Client: The target is a rhodanese-like domain-containing protein from Streptomyces acidiscabies: MPDATGGWRRGGEAPYATPVPPVVDADWVRAHPGPLVLADVRWFLDGRSGYDAYLAGHLPGAVWVDVDTVLSAPPDPAGGRHPVPEPGEFAWALGLLGIGDGTTVVAYDADGGAYAARLVWLLRSTGRDAALLDGGLVGRSGAIETGAV

The starting minibinder is: MDEAEREFLEAVENAFYVEEAVREAVRGSGGRLTDEQREFIEAVQARADRDVIEALRRLRRARRRRRRRRR

Predicted starting complex, target first:
């Protein structure tokens, strides 16, 4: 069960230590020897649907990770947009996405990296290997997959 | 982990703490914020987001420099 603080590490404590660097490139992904999942974490301030963008094109095999439901608790109507999620809810959502304990997650978003970074931090806080993909979707000219995975 | 990587992860962590602090402040006010309080909160959130992006840019530059210096 989560504790009174929601169960996340606090007080400036560093994320779980791992040999995986927090930012990697496509060559690193291709060379990675173990199970790896690409995570599409696109979210748009202007209101466009990240999920529609994902369906219209994403990196091959990438899973959709919804910022509003997977990376966030319900919003506070008065001002909280993306409250820190409950750890148990986050872990359950990872299971639904097929992300196992030994799976390395490499996240990308539209072009800024902030939402991909959010996923990376949360995963590292739970002891999982995770990194942000340098260049994201914009830096790739290769295969693009459409539809849900 | 080098300094640029640590700075990036710390900036992301700070952005999470800012969101938590905003949530707590809104609850403590009963959900009622003055325009000045709302503007302050928005500025703090925007600064935290900007810090993440800047730390990522610095990390990207550091990664490019390391690749060049390997020779």
């Amino acid at each position: 069960m989560p504790d009174a603080t929601g169960g996340w590490r606090r007080g400036g404590e560093a994320p779980y230590a791992t040999p995986v660097p927090p930012v990697v490139d496509a060559d690193w992904v291709r060379a990675h020897p173990g199970p790896l999942v690409l995570a599409d974490v696109r979210w748009f301030l202007d209101g466009r649907s990240g999920y529609d963008a994902y369906l219209a094109g994403h990196l091959p095999g990438a899973v959709w990770v919804d910022v509003d439901t997977v990376l966030s608790a319900p919003p506070d109507p008065a001002g909280g947009r993306h409250p820190v999620p409950e750890p148990g809810e986050f872990a359950w959502a990872l299971g639904l996405l097929g992300i196992g304990d030994g799976t390395t997650v490499v996240a990308y978003d539209a072009d800024g990296g902030a939402y991909a970074a959010r996923l990376v931090w949360l995963l590292r806080s739970t002891g999982r290997d995770a990194a942000l993909l340098d260049g994201g979707l914009v830096g790739r000219s290769g295969a693009i997959e459409t539809g849900a995975v | 982990m080098d300094e640029a990587e640590r700075e990036f992860l710390e900036a992301v962590e700070n952005a999470f703490y800012v969101e938590e602090a905003v949530r707590e402040a809104v609850r403590g006010s009963g959900g009622r914020l003055t325009d000045e309080q709302r503007e302050f909160i928005e500025a703090v959130q925007a600064r935290a987001d900007r810090d993440v992006i800047e730390a990522l840019r610095r990390l990207r530059r550091a990664r490019r420099r390391r690749r060049r210096r390997r020779r």

Consultant: All structures and outcomes here are computed rather than measured, so real binding may differ.

Client: Is E13D an upgrade?

Consultant: No, a predicted downgrade. Binder Glu13, in the first helix, rests against target Gly12 and Trp121, whereas the Asp variant cannot be placed reliably. The charge is unchanged, so the shorter reach is the likely problem.

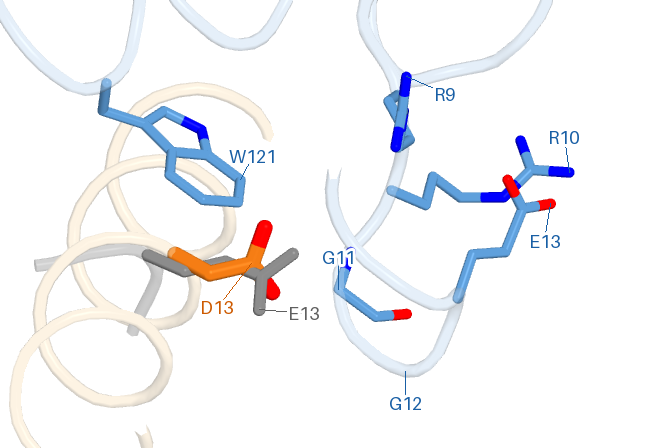
E13D near target Gly12 and Trp121, with the old side chain gray, the new one orange and target residues blue. Only one of the repeated predictions is pictured each time, with dashes for its possible hydrogen bonds; the text follows the consensus of the predictions, so the two can differ.

Client: What does F16A do to affinity?

Consultant: Nothing meaningful; predicted affinity holds steady. Binder Phe16 touches target Val84, Arg118, Trp121 and Leu122, while Ala reaches only Trp121. The contacts don't explain why losing the ring costs so little. Phe stays.

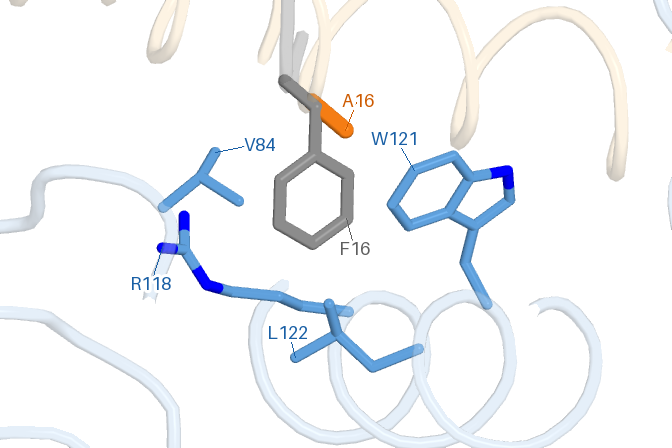
F16A with target Val84, Arg118, Trp121 and Leu122.

Client: Verdict on F8H?

Consultant: Detrimental, in the prediction. Binder Phe8 lies against target Pro22, Val23 and Ala117, and with His the docking becomes uncertain. A polar ring probably suits this greasy patch poorly.

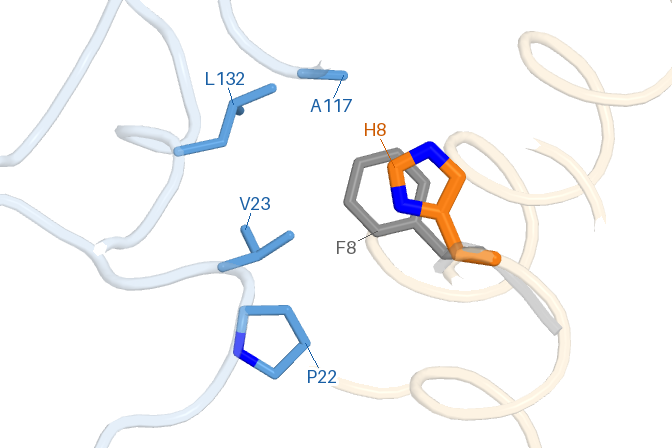
F8H, laid onto the earlier pose, with target Pro22, Val23, Ala117 and Leu132.

Client: Is V12Q an upgrade?

Consultant: No, it is modelled as a downgrade. Binder Val12 sits against Ala117 and Trp121 on a target helix, and Gln leaves no dependable arrangement. It may be too long and polar for that space.

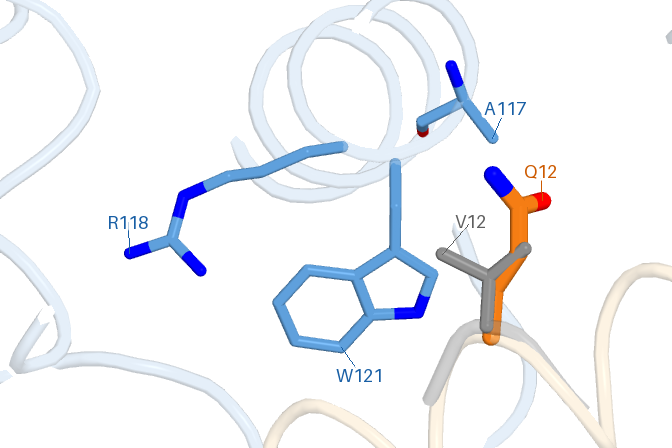
V12Q, laid onto the earlier pose, with target Ala117, Arg118 and Trp121.

Client: How does R63Y affect affinity?

Consultant: It is expected to lower it. Binder Arg63, in the second helix, touches target Val23 and forms salt bridges with Asp25 and Asp134. Tyr cannot pair those charges, which may be why its complex is poorly defined.

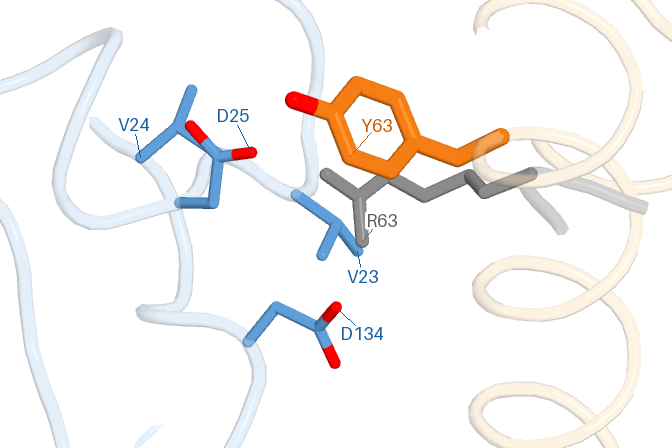
R63Y with target Val23, Val24, Asp25 and Asp134.

Client: Verdict on L56Q?

Consultant: Predicted to be detrimental. Binder Leu56 meets Leu132 on a target strand, and with Gln the binder has no clear placement. An amide is presumably a poor substitute in this hydrophobic pairing.

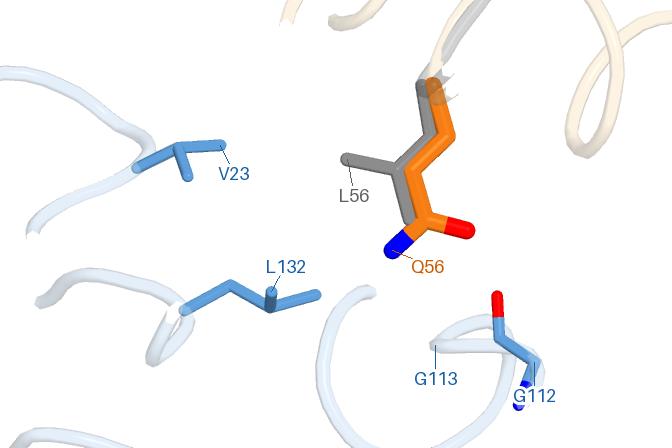
L56Q, laid onto the earlier pose, with target Val23, Gly112, Gly113 and Leu132.

Client: Is L9V an upgrade?

Consultant: No, a computed downgrade. Binder Leu9 leans on target Pro22, while the Val variant docks unconvincingly. Val is still hydrophobic, but shorter and less comfortable in a helix, and either could matter.

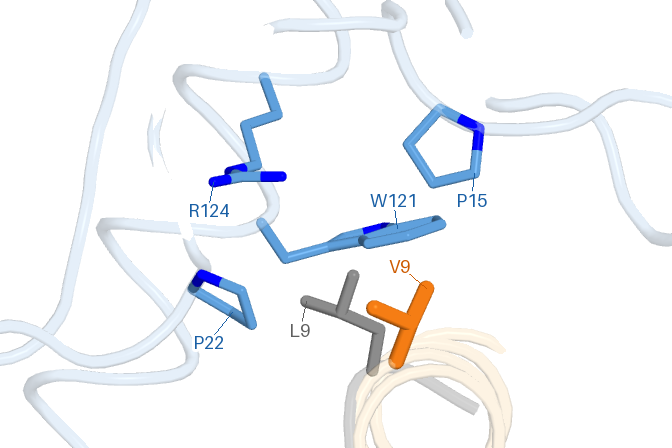
L9V with target Pro15, Pro22, Trp121 and Arg124.

Client: What does L9K do to affinity?

Consultant: Lowers it, according to the prediction, again without a trustworthy complex. Lys has length but brings a charge to where Leu meets target Pro22. Together with Val, this suggests the position needs both reach and nonpolar character.

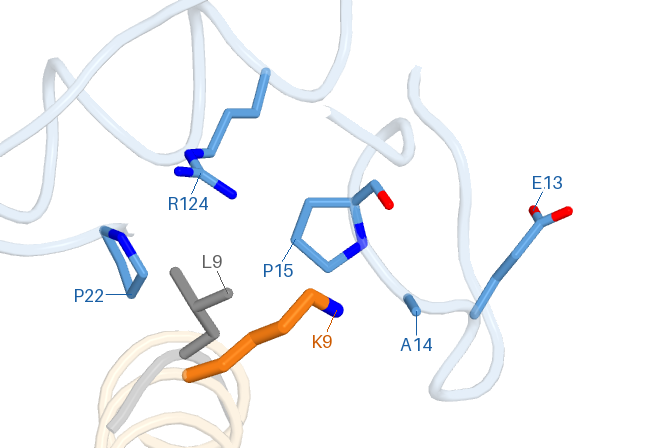
L9K, laid onto the earlier pose, with target Pro15, Pro22 and Arg124.

Client: Verdict on E20D?

Consultant: Beneficial in the model, so it enters the working design. Binder Glu20 only grazes target Arg10 and Val84, and Asp just brushes Thr5 and Val84. Elsewhere, binder Met1, Arg6 and Leu9 gain contact with target Tyr16, so the benefit may be indirect.

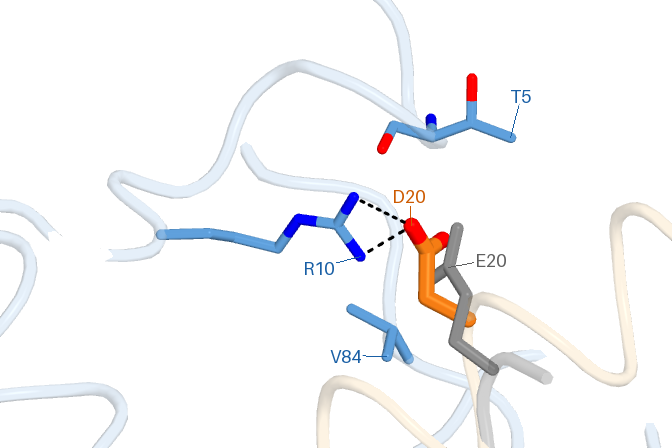
E20D with target Thr5, Arg10 and Val84.

Client: Is E13S an upgrade?

Consultant: No, a large predicted downgrade. In the working design, binder Glu13 hydrogen-bonds to target Tyr16 and lies against Trp121. Ser leaves the binding mode unresolved, probably because it is too short to do both jobs.

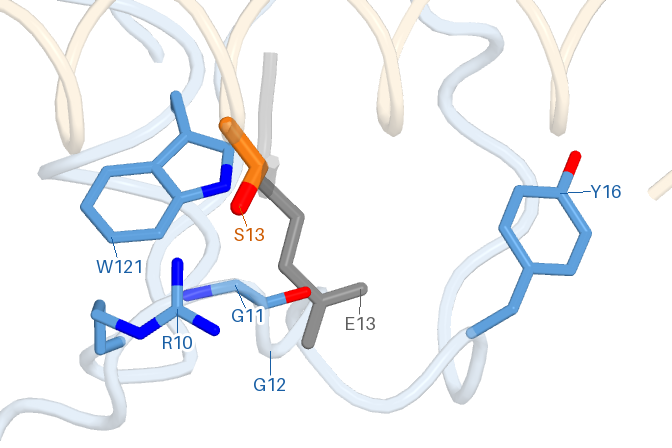
E13S with target Arg10, Tyr16 and Trp121.

Client: What does R63Y do to affinity now that the binder has Asp20?

Consultant: Lowers it sharply, by prediction. Here binder Arg63 touches target Val23 and Val24, hydrogen-bonds to the Val23 backbone and pairs with Asp25 and Asp134. Tyr again gives no reliable placement, suggesting this acidic spot prefers a flexible, positive side chain.

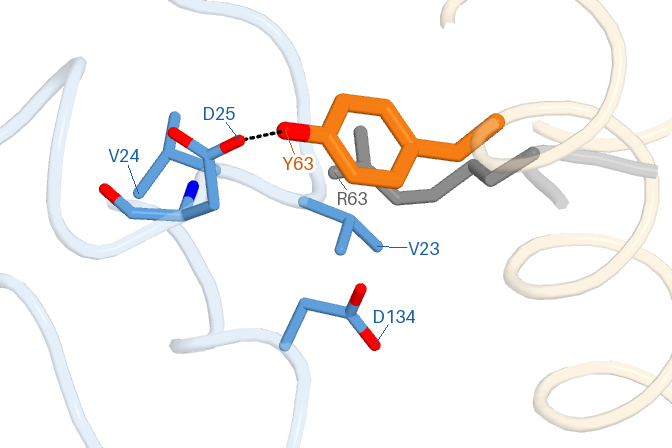
R63Y with target Val23, Val24, Asp25 and Asp134.

Client: Verdict on E10L?

Consultant: Neutral, as modelled. Glu and Leu at binder position 10 both touch target Tyr16, though with Leu, binder Arg6 loses its contact with that ring. The charge seems dispensable, but Glu stays.

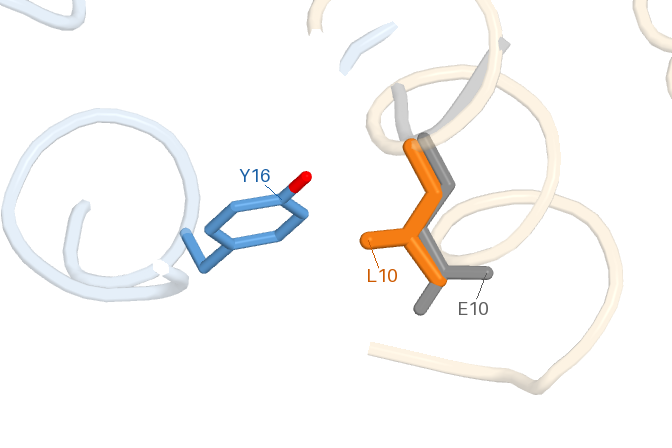
E10L beside target Tyr16.

Client: Is E13K an upgrade?

Consultant: No, an expected downgrade, with doubtful docking. Lys reverses the charge and cannot accept a hydrogen bond from target Tyr16, as binder Glu13 can while lying on Trp121. With Asp and Ser also faring worse, both length and acidity appear to matter.

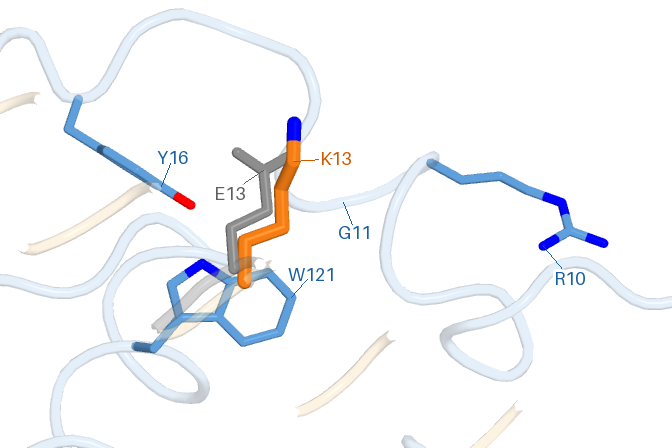
E13K with target Arg10, Gly11, Tyr16 and Trp121.

Client: How does L59W affect affinity?

Consultant: Predicted affinity holds steady, so Leu stays. Trp keeps binder Leu59's contact with target Val23 and adds Asp134. Binder Met1, Phe8 and Leu56 gain contacts with target Pro22, Leu132 and Val23 respectively, but binder Met1, Arg6 and Leu9 leave target Tyr16. The gains and losses may cancel.

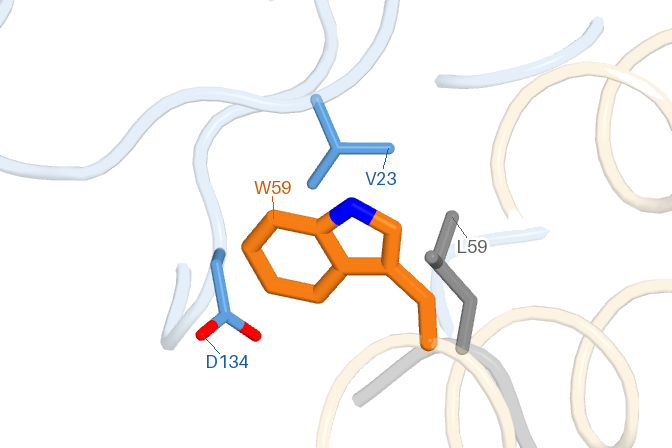
L59W with target Val23 and Asp134.

Client: Verdict on V12A?

Consultant: Strongly beneficial in the prediction, and it joins the working design. Ala touches target Ala117 and Trp121 just as Val does. Binder Phe8 now reaches target Leu132, Phe16 reaches Trp8, and Asp49 reaches Ala114. Binder Leu56 loses target Gly113, and Arg63 loses Val24 and the Asp25 salt bridge. A small, helix-friendly residue plausibly lets the helix settle closer, which also fits the result with bulkier Gln.

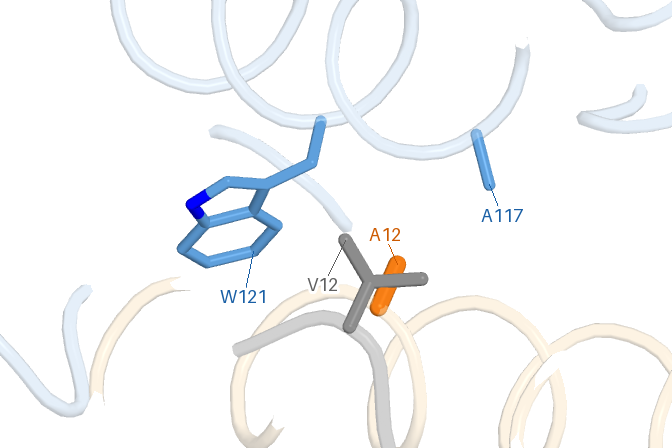
V12A with target Ala117 and Trp121.

Client: Is M1F an upgrade?

Consultant: No, a large computed downgrade. Met1, at the binder's tip, touches target Tyr16, and Phe keeps that while adding Pro22. However, the salt bridge from binder Arg6 to target Glu13 disappears. That may contribute, though the contacts hardly account for so large a drop.

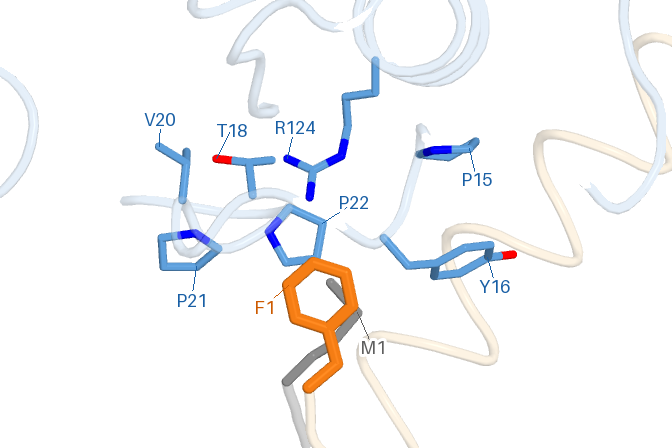
M1F with target Pro15, Tyr16, Pro21 and Pro22.

Client: What does V26I do to affinity?

Consultant: Nothing meaningful is predicted, and Val stays. Binder Val26 touches Ala78 and Gly79 in a target loop, while Ile touches Asp76 instead. The extra carbon seems to move the contact without improving it.

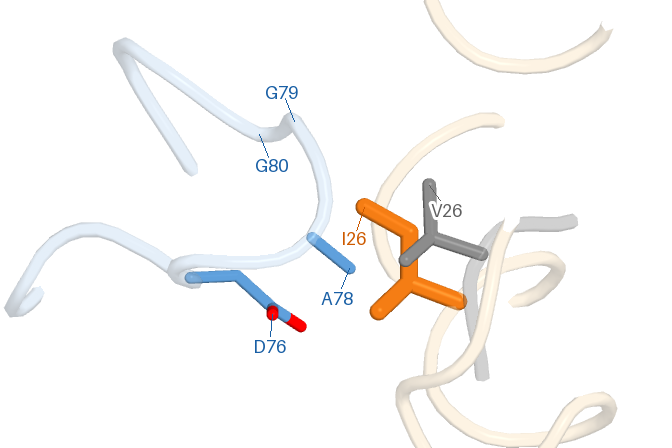
V26I with target Asp76, Ala78, Gly79 and Gly80.

Client: Verdict on E19D?

Consultant: Beneficial, as computed, and it is kept. Binder Glu19 rests against target His82, whereas Asp forms a salt bridge with Arg118, probably because the shorter chain positions its charge better. Binder Arg23 also gains target Pro83, Gln45 hydrogen-bonds to the target Arg81 backbone, and Val26 shifts from target Ala78 to Asp76.

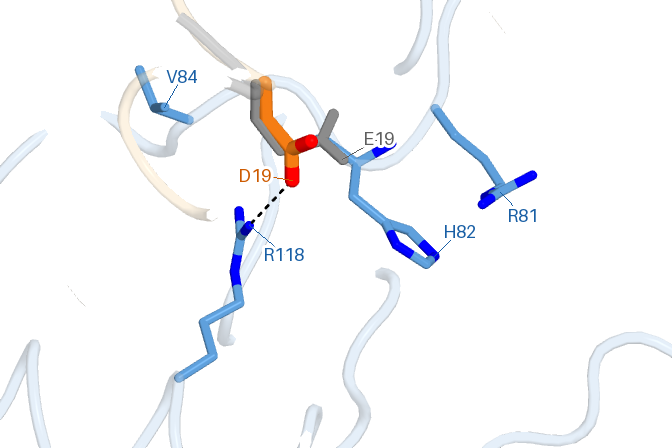
E19D with target Arg81, His82, Val84 and Arg118.

Client: Which design is best overall?

Consultant: The one with V12A+E19D+E20D, which is predicted to be far better than the start and has a confidently modelled interface: MDEAEREFLEAAENAFYVDDAVREAVRGSGGRLTDEQREFIEAVQARADRDVIEALRRLRRARRRRRRRRR

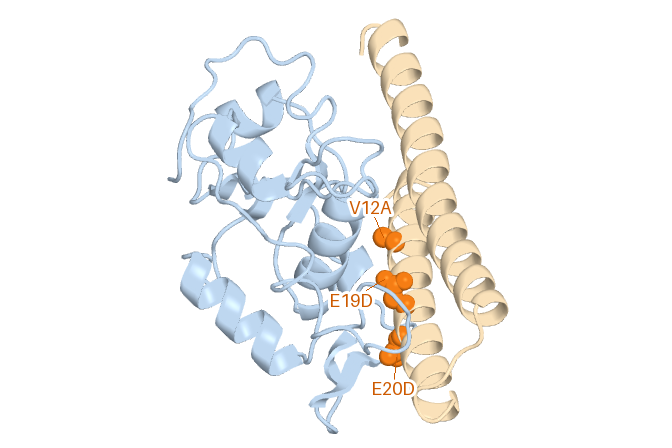
The final complex, with the target pale blue, the binder pale orange and side chains that differ from the start as orange spheres.

Client: What does this target want from a binder?

Consultant: The predictions favor nonpolar side chains at binder Phe8, Leu9 and Leu56, covering the patch around target Pro22, Val23 and Leu132, with a small Ala12 against target Ala117 and Trp121. Around these, they favor well-placed charges: binder Glu13 bonding to target Tyr16, Asp19 pairing with target Arg118, and Arg63 by target Val23 and the nearby aspartates. Asp is also preferred at binder position 20, despite little direct contact.

Binder positions 10, 16, 26 and 59 tolerate the replacements tried, with no predicted gain. The predictions argue against polar groups at 8, 9 or 56, a shorter side chain at 9, bulk at 12, shortening or reversing the acid at 13, Tyr at 63 and Phe at 1.